Side-chain chemistry of a nanobody against an NTF2-related export protein

This site on the NTF2-related export protein of flowering plants (Mesangiospermae) posed a mixed chemical problem: a binder had to cover aromatic side chains without leaving the charged and polar groups beside them short of partners.

Target sequence: MAETNKGRSEEEVARAFVNHYYHLFDNDRFSLFTLYSSTSLLTFEGQKIYGVEDIFNKLKQLPFDQCRHLISTVDSQPSSMAGGCGGILVFVSGSIQLHGEDHPLRFSQTFHLVPLPQGSFFVQNEMFRLNYG

Starting nanobody (VHH): EVQLVESGGGVVQPGGSLRLSCAASGFTISDYALYWYRQAAGIERELIASILSPRFISYVDSVKGRFTISRDNSENTMYLQMNSLRAEDTGLYYCAALRLLGFPNNRRYWGQGTLVTVSS

Predicted structure:
């Protein structure tokens, strides 16, 4: 039986999504495929990547093998969409601990979660940036 | 109710072939990412093959060129064709399914497993 988002506030959805996303990224990266659609757009360090297949190919090829995300900040807010149905903007900051590296990488990441008819969400837009000192 | 049932396991000599089936009920497999795992005695389950979309079929190195994952949407069934079998391929083979597109949607459904024994 699949989980739903019925009865959750946007803050609750955002926190659950962040926990889920980074758990998958760090432990089951192939499952990230299920979060994106053919219309999704990822901007990764300025590179724009369109559609689930190209986004997934990018994410699986990242040199973040055996990484662990440590989340510092999660902010969220409802977004306005055509048709009046609510999306969710999510802003994340934290660090990425790479296996065998002494210094974690600082990062910021944003997601725009867009509702699907069954009460679930997908990532319509995403931006990722490493943060320098 | 989502249910996955594996079949086709058995005993085979090295160099032989088997075809495993994973029949799904309670859902339409075209809406799902599909996987084969295997588990040798005393070892954790290992992902060996996946079919996420027609463009994304992947295998672990140890089975590339010998195993072929496929699916038949009209039969609602996934297959694993195993050729050139080796003793180290012995183990329980599980199919698994994860619904495409949407969060929350992190529940992976598992079959019960079918035993493959490769013995000389």
């Amino acid at each position: 039986m699949a989980e739903t988002n019925k009865g959750r506030s946007e803050e609750e959805v955002a926190r659950a999504f962040v926990n889920h996303y980074y758990h998958l990224f760090d432990n089951d990266r192939f499952s990230l495929f299920t979060l994106y659609s053919s219309t999704s757009l990822l901007t990764f360090e300025g590179q724009k990547i369109y559609g689930v297949e190209d986004i997934f190919n990018k994410l699986k090829q990242l040199p973040f093998d055996q990484c662990r995300h440590l989340i510092s900040t999660v902010d969220s807010q409802p977004s306005s969409m055509a048709g009046g149905c609510g999306g969710i903007l999510v802003f994340v900051s934290g660090s990425i601990q790479l296996h065998g590296e002494d210094h974690p990488l600082r990062f910021s990441q944003t997601f725009h979660l867009v509702p699907l008819p069954q009460g679930s969400f997908f990532v319509q837009n995403e931006m990722f940036r490493l943060n320098y000192g | 109710e989502v249910q996955l049932v594996e079949s086709g396991g058995g005993v085979v000599q090295p160099g032989g072939s088997l075809r495993l089936s994973c029949a799904a009920s309670g859902f339409t497999i075209s809406d799902y990412a599909l996987y084969w795992y295997r588990q040798a005695a005393g070892i954790e389950r290992e992902l060996i093959a996946s079919i996420l979309s027609p463009r994304f079929i992947s295998y672990v190195d140890s089975v590339k060129g010998r195993f072929t994952i496929s699916r038949d949407n009209s039969e609602n069934t996934m297959y694993l064709q195993m050729n050139s079998l080796r003793a180290e391929d012995t183990g329980l083979y599980y199919c698994a399914a994860l619904r495409l597109l949407g969060f929350p949607n992190n529940r992976r459904y598992w079959g019960q497993g079918t035993l493959v024994t490769v013995s000389s």

All structures and outcomes came from computation, with nothing measured experimentally. Numbering is sequential along each chain and follows no antibody scheme. All mutations were in the binder, and target residues are marked as such.

1. Ser58Asp/Leu101Gly/Arg108Lys. In CDR2, Ser58 grazed target Phe30. In CDR3, Leu101 lay against target Tyr36, Ser37, Leu116 and Phe122, while Arg108 bonded to target Asp28 and Ser31. With these mutations, the binder was predicted to grip the target better, and it became the running best. Asp58 gained a salt bridge to target Lys60, Lys108 kept the arginine's partners, and the Gly101 backbone bonded to target Ser120 instead of Thr34. The new charge pair may have helped offset the lost leucine packing.

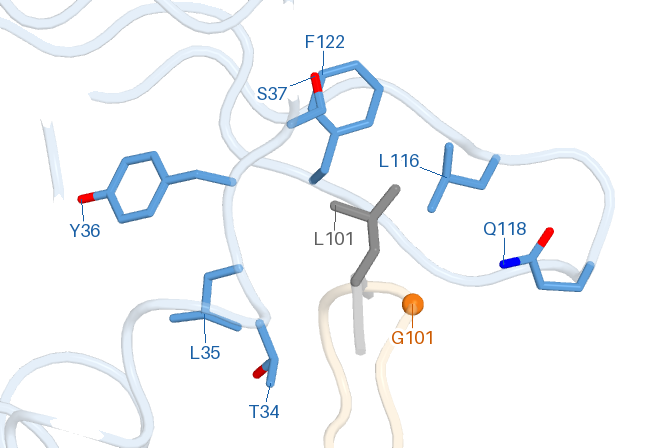
Leu101Gly near target Tyr36, Leu116 and Phe122, with the old side chain gray, the new residue orange and target residues blue. The close-ups each come from a single predicted structure, whose polar contacts are dashed; the text counts only contacts that most of the models share.

2. Ala33Val/Asp58Asn. Ala33 in CDR1 hardly reached target Thr34, and Asp58 paired with target Lys60. This variant was predicted to bind worse than the running best. The pose shifted, with Val33 meeting target Phe33 and Asn58 lacking a steady partner. Either the lost charge or the added bulk could have been responsible.

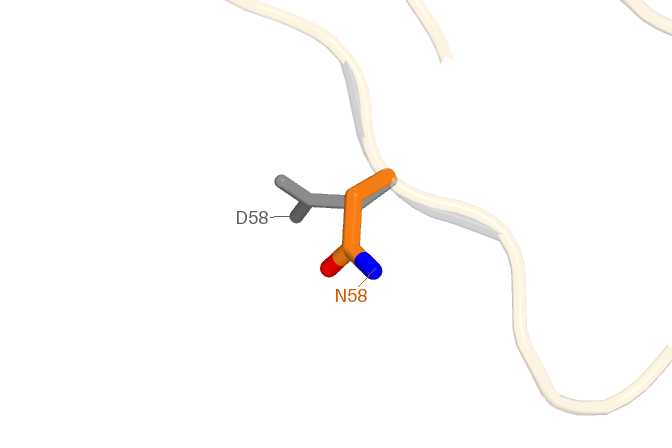
Asp58Asn, with the old binder overlaid on the new pose.

3. Leu52Glu/Gly102Asn. Leu52 in CDR2 rested on target Phe33 and Phe56, and Gly102 in CDR3 shared a backbone hydrogen bond with target Thr34. For this pair, predicted binding was far lower. No reliable pose emerged to explain why, although burying a carboxylate against aromatic rings is generally costly.

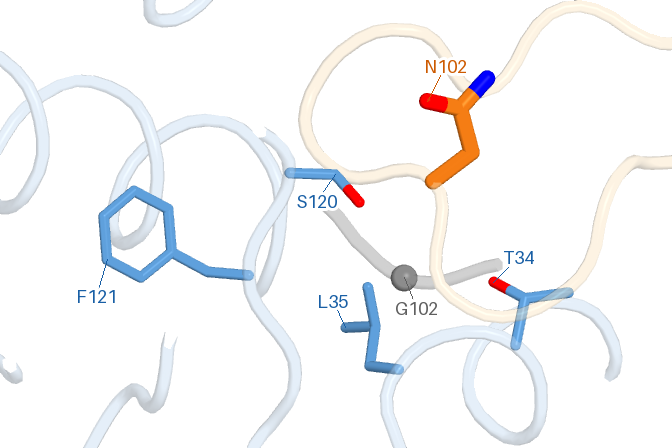
Gly102Asn beside target Thr34, Leu35, Ser120 and Phe121.

4. Phe56Leu/Gly102Ser. The binder's Phe56 contacted target Phe33, Glu53 and Phe56, while Gly102 bonded to target Thr34. The mutations severely compromised predicted affinity. The binder could not be placed with confidence, so the loss could not be traced to either position.

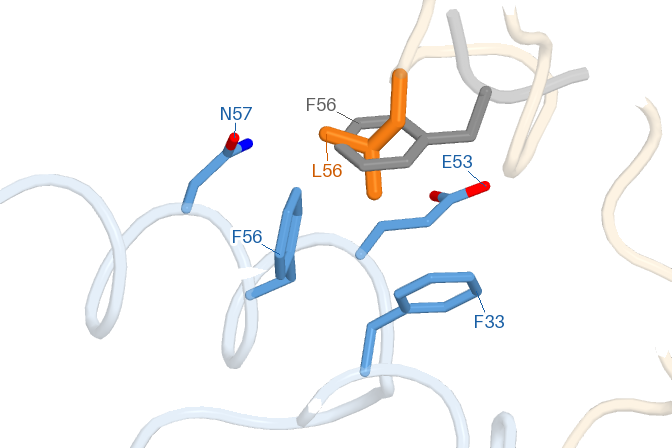
Binder Phe56Leu among target Phe33, Glu53, Phe56 and Asn57.

5. Leu100Thr/Gly102Glu. Both original residues met target Thr34, Leu100 by packing and Gly102 through its backbone. With the pair in place, computed binding fell sharply. There was no dependable pose, but a long, charged glutamate may have fitted poorly where the two backbones approached.

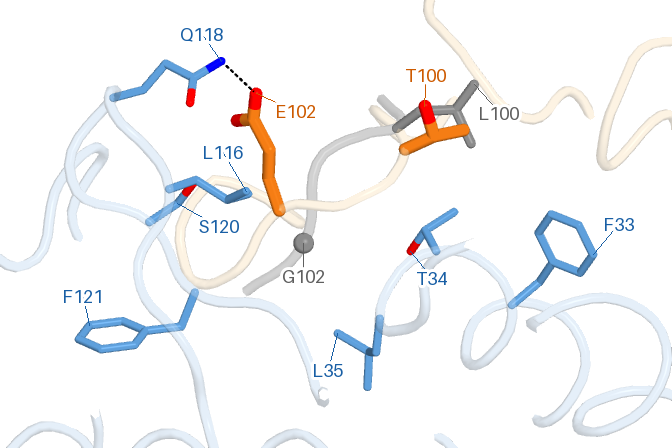
Leu100Thr/Gly102Glu near target Phe33, Thr34 and Ser120.

6. Leu100Ile/Phe103Tyr/Lys108Arg. Leu100 touched target Thr34, Phe103 nestled against target Ala16, Phe17 and His20, and Lys108 bonded to target Asp28 and Ser31. Following these mutations, the modelled complex was much less stable, and its geometry was uncertain. Arginine had already made the same contacts in the starting design, so the tyrosine hydroxyl or the isoleucine branch seemed the likelier cause.

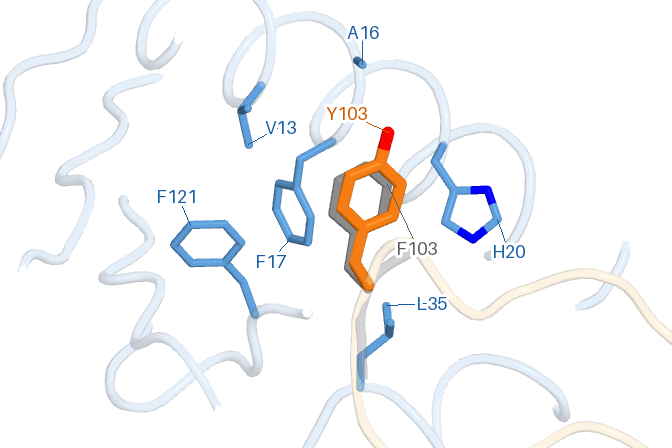
Phe103Tyr beside target Ala16, Phe17, His20 and Phe121.

7. Leu98Thr/Lys108Gln. Leu98 in CDR3 covered target Ser31 and Thr34, and Lys108 formed a salt bridge with target Asp28. With both replaced, the binder was expected to grip far worse. No trustworthy pose was obtained. Glutamine could not supply a positive charge and threonine offered less nonpolar surface, so either may have contributed.

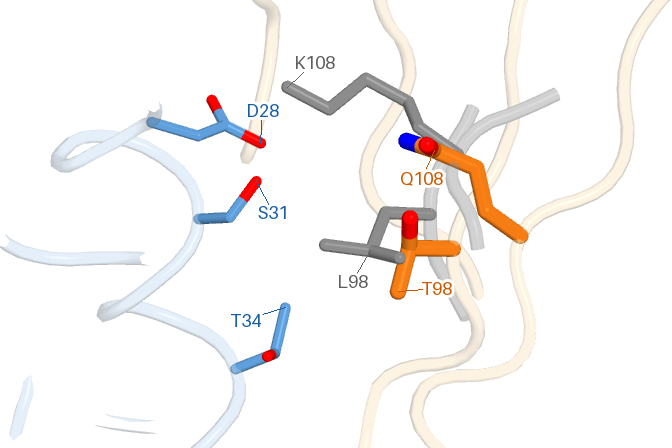
Leu98Thr/Lys108Gln with target Asp28, Ser31 and Thr34.

8. Phe56Gln/Leu100His. The binder's Phe56 sat against target Phe33, Glu53 and Phe56, and Leu100 against target Thr34. This variant was predicted to bind far better, and it replaced design 1 as the running best. Gln56 still contacted both target rings and added a hydrogen bond to target Asn57, while His100 reached target Phe33 as well as Thr34. Polar side chains that could also pack probably suited this mixed surface, though neither was tested alone.

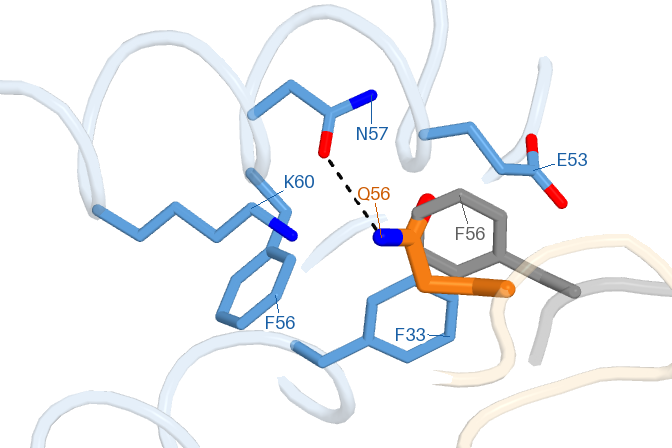
Binder Phe56Gln among target Phe33, Glu53, Phe56 and Asn57.

9. Gln56Phe/Asp58Ser/Asn106Ala. Gln56 bonded to target Asn57, Asp58 to target Lys60, and Asn106 in CDR3 to target His20 and Thr34. For this combination, computed binding was much lower. The restored phenylalanine only packed, Ser58 made a hydrogen bond in place of the salt bridge, and Ala106 had no lasting contact. Together, these polar losses plausibly explained the drop.

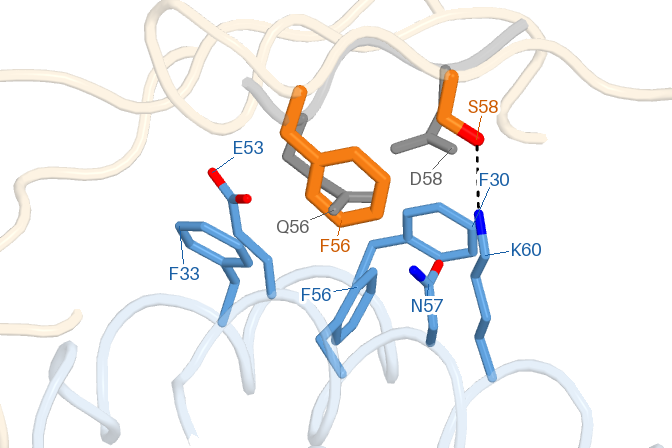
Gln56Phe/Asp58Ser near target Phe30, Phe33, Asn57 and Lys60.

10. Ser50Leu/Ser53Ala/Arg55Asn. Within CDR2, Ser50 skimmed target Phe30, Ser53 touched target Phe33 and bonded to target Glu53, and Arg55 just reached that glutamate. The mutations strongly compromised predicted affinity. Leu50 settled against target Phe30, but Ala53 and Asn55 had no steady partners, and Gln56 lost contact with target Phe33. The added packing apparently could not make up for these losses.

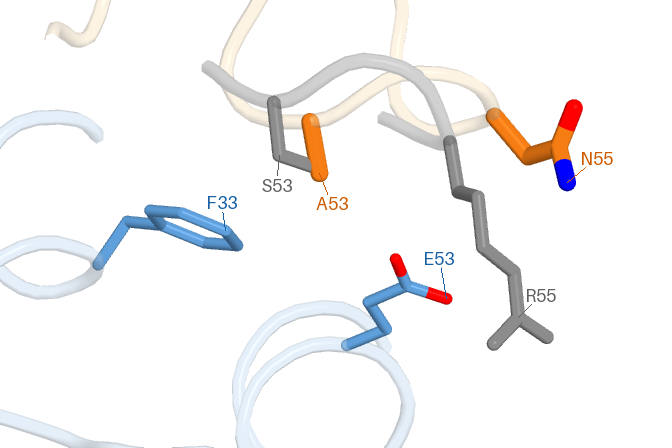
Ser53Ala/Arg55Asn beside target Phe33 and Glu53.

11. Leu52Trp/Asn106Asp. Leu52 lay on target Phe33 and Phe56, and Asn106 bonded to target His20 and Thr34. With these mutations in place, predicted binding fell steeply. Trp52 kept both aromatic contacts, but Ser53 and Gln56 came off target Phe33, and Asp106 lost its hold. The indole may have crowded its neighbours, while aspartate lacked the amide's hydrogen-bond donor.

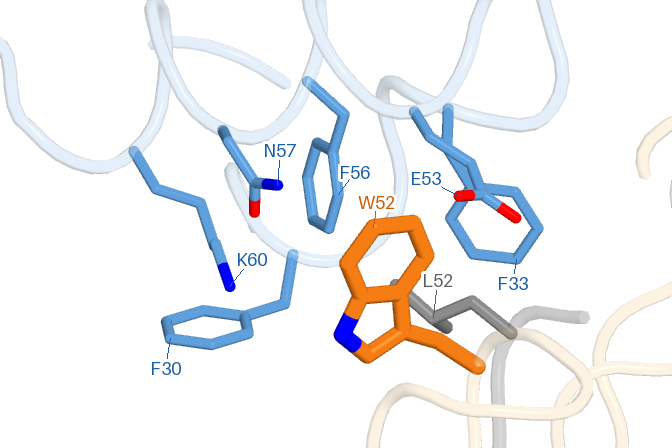
Leu52Trp among target Phe30, Phe33, Glu53 and Phe56.

12. Leu52Met/Ser53Trp. Both original residues touched target Phe33, and Ser53 also bonded to target Glu53. Following this change, the complex was predicted to be far less stable. No convincing pose remained. Replacing a small hydroxyl with an indole could have caused crowding, but the methionine could not be ruled out.

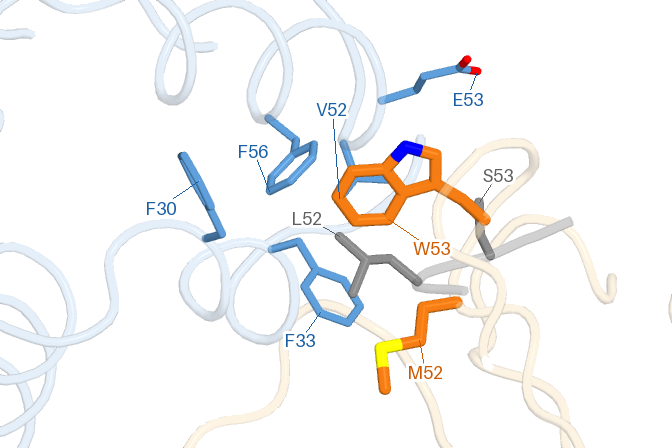
Leu52Met/Ser53Trp near target Phe33, Glu53 and Phe56.

13. Gly101Leu/Gly102Ser. These glycines made backbone hydrogen bonds to target Ser120 and Thr34, respectively. With this pair, the binder was predicted to grip far better, and it succeeded design 8 as the running best. Leu101 regained its packing against target Tyr36, Ser37, Leu116 and Phe122, and its backbone bonded to both target Thr34 and Ser120. Ser102 made only glancing contact, so leucine seemed the likelier contributor, although the two were not separated. Position 102 evidently did not require glycine in this setting.

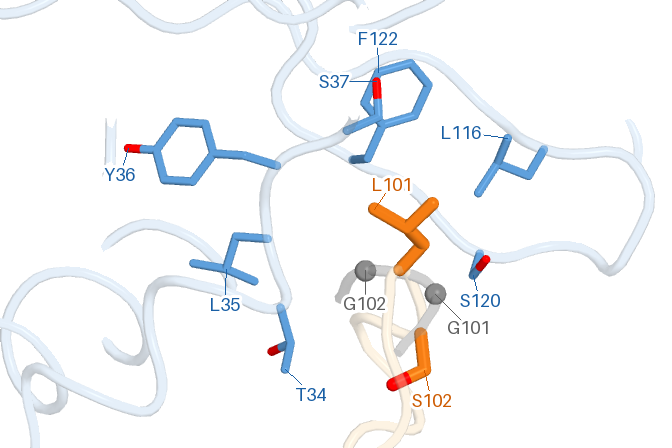
Gly101Leu/Gly102Ser with target Thr34, Tyr36, Leu116 and Phe122.

14. Tyr35Arg/Leu101Val. Tyr35 in CDR1 leaned on target Phe30 and bonded to its backbone, while Leu101 covered the patch around target Leu116 and Phe122. For this pair, expected binding was far lower. The pose was unresolved, leaving a charge beside an aromatic ring and valine's shorter reach as possible causes.

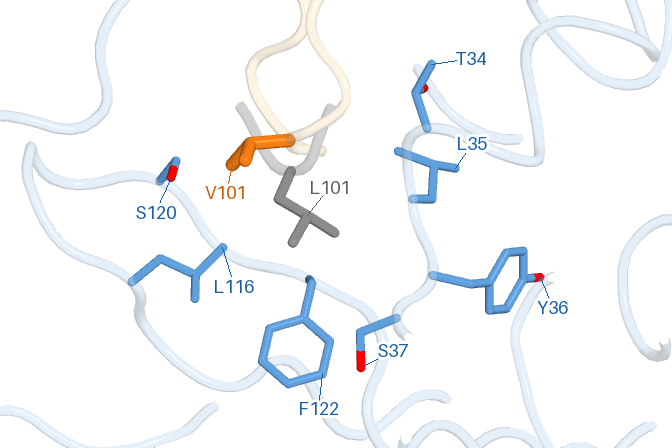
Leu101Val near target Tyr36, Ser37, Leu116 and Phe122.

15. Tyr35Ile/Arg55Tyr/His100Ser. Tyr35 bonded to the backbone of target Phe30, Arg55 now formed a salt bridge with target Glu53, and His100 rested on target Phe33. The mutations greatly compromised modelled affinity. Ile35 kept the packing without the hydrogen bond, Tyr55 had no steady partner, and Ser100 scarcely reached the target. Ser53 also lost its contacts, suggesting a general loosening around target Phe33 and Glu53.

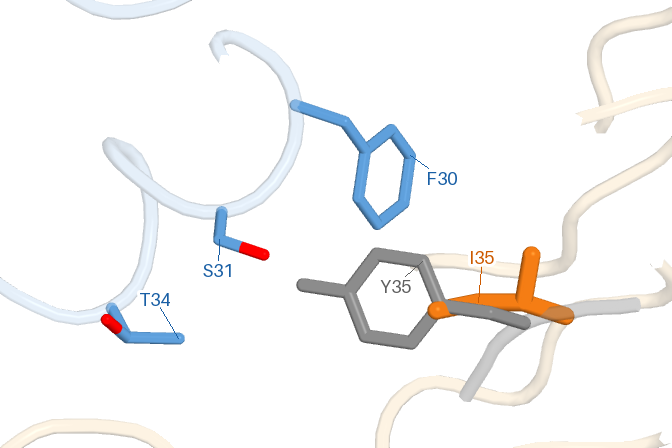
Tyr35Ile beside target Phe30, Ser31 and Thr34.

16. Arg55Leu/Leu101Asn/Phe103Pro. Arg55 paired with target Glu53, and Leu101 covered the patch around target Leu116. Phe103 lay against target Ala16, Phe17 and His20 and shared a backbone bond with target Phe121. With these mutations in place, predicted binding fell far below the running best. Leu55 lost the salt bridge, and Asn101 kept its backbone bonds but packed only against target Leu116. Pro103 met target Ser120, leaving Pro104 to cover target Ala16 and Phe17. Proline's lack of an aromatic ring and a backbone NH probably added to the other losses.

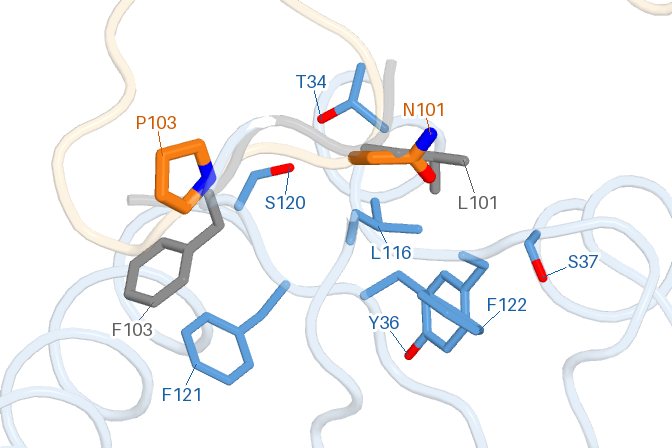
Leu101Asn/Phe103Pro near target Leu116, Ser120, Phe121 and Phe122.

Design 13 ranked best overall and was predicted to bind far better than the start, from which it differed by Phe56Gln/Ser58Asp/Leu100His/Gly102Ser/Arg108Lys.

Final sequence: EVQLVESGGGVVQPGGSLRLSCAASGFTISDYALYWYRQAAGIERELIASILSPRQIDYVDSVKGRFTISRDNSENTMYLQMNSLRAEDTGLYYCAALRHLSFPNNRKYWGQGTLVTVSS

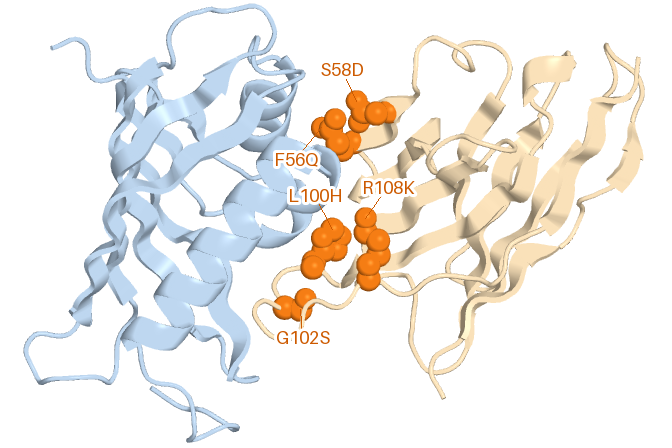
The final complex, with the target pale blue, the binder pale orange and side chains that differ from the start as orange spheres.

For this target, the predictions favored nonpolar anchors surrounded by matched polar groups. The anchors were Leu52 on target Phe33 and Phe56, Leu101 on target Tyr36, Leu116 and Phe122, and Phe103 on target Ala16, Phe17 and His20. Around them, Tyr35, Ser53, Gln56 and Asn106 each combined packing with a hydrogen bond, and His100 helped cover target Phe33. The favored charges were complementary: Asp58 for target Lys60, Arg55 for target Glu53, and Lys108 for target Asp28.

The predictions disfavored designs that removed those charges or hydrogen bonds, put a charge or a large ring at binder position 52, placed anything larger than serine at 102, or replaced Phe103. Because every design carried several mutations, these preferences were firmer for combinations than for single residues.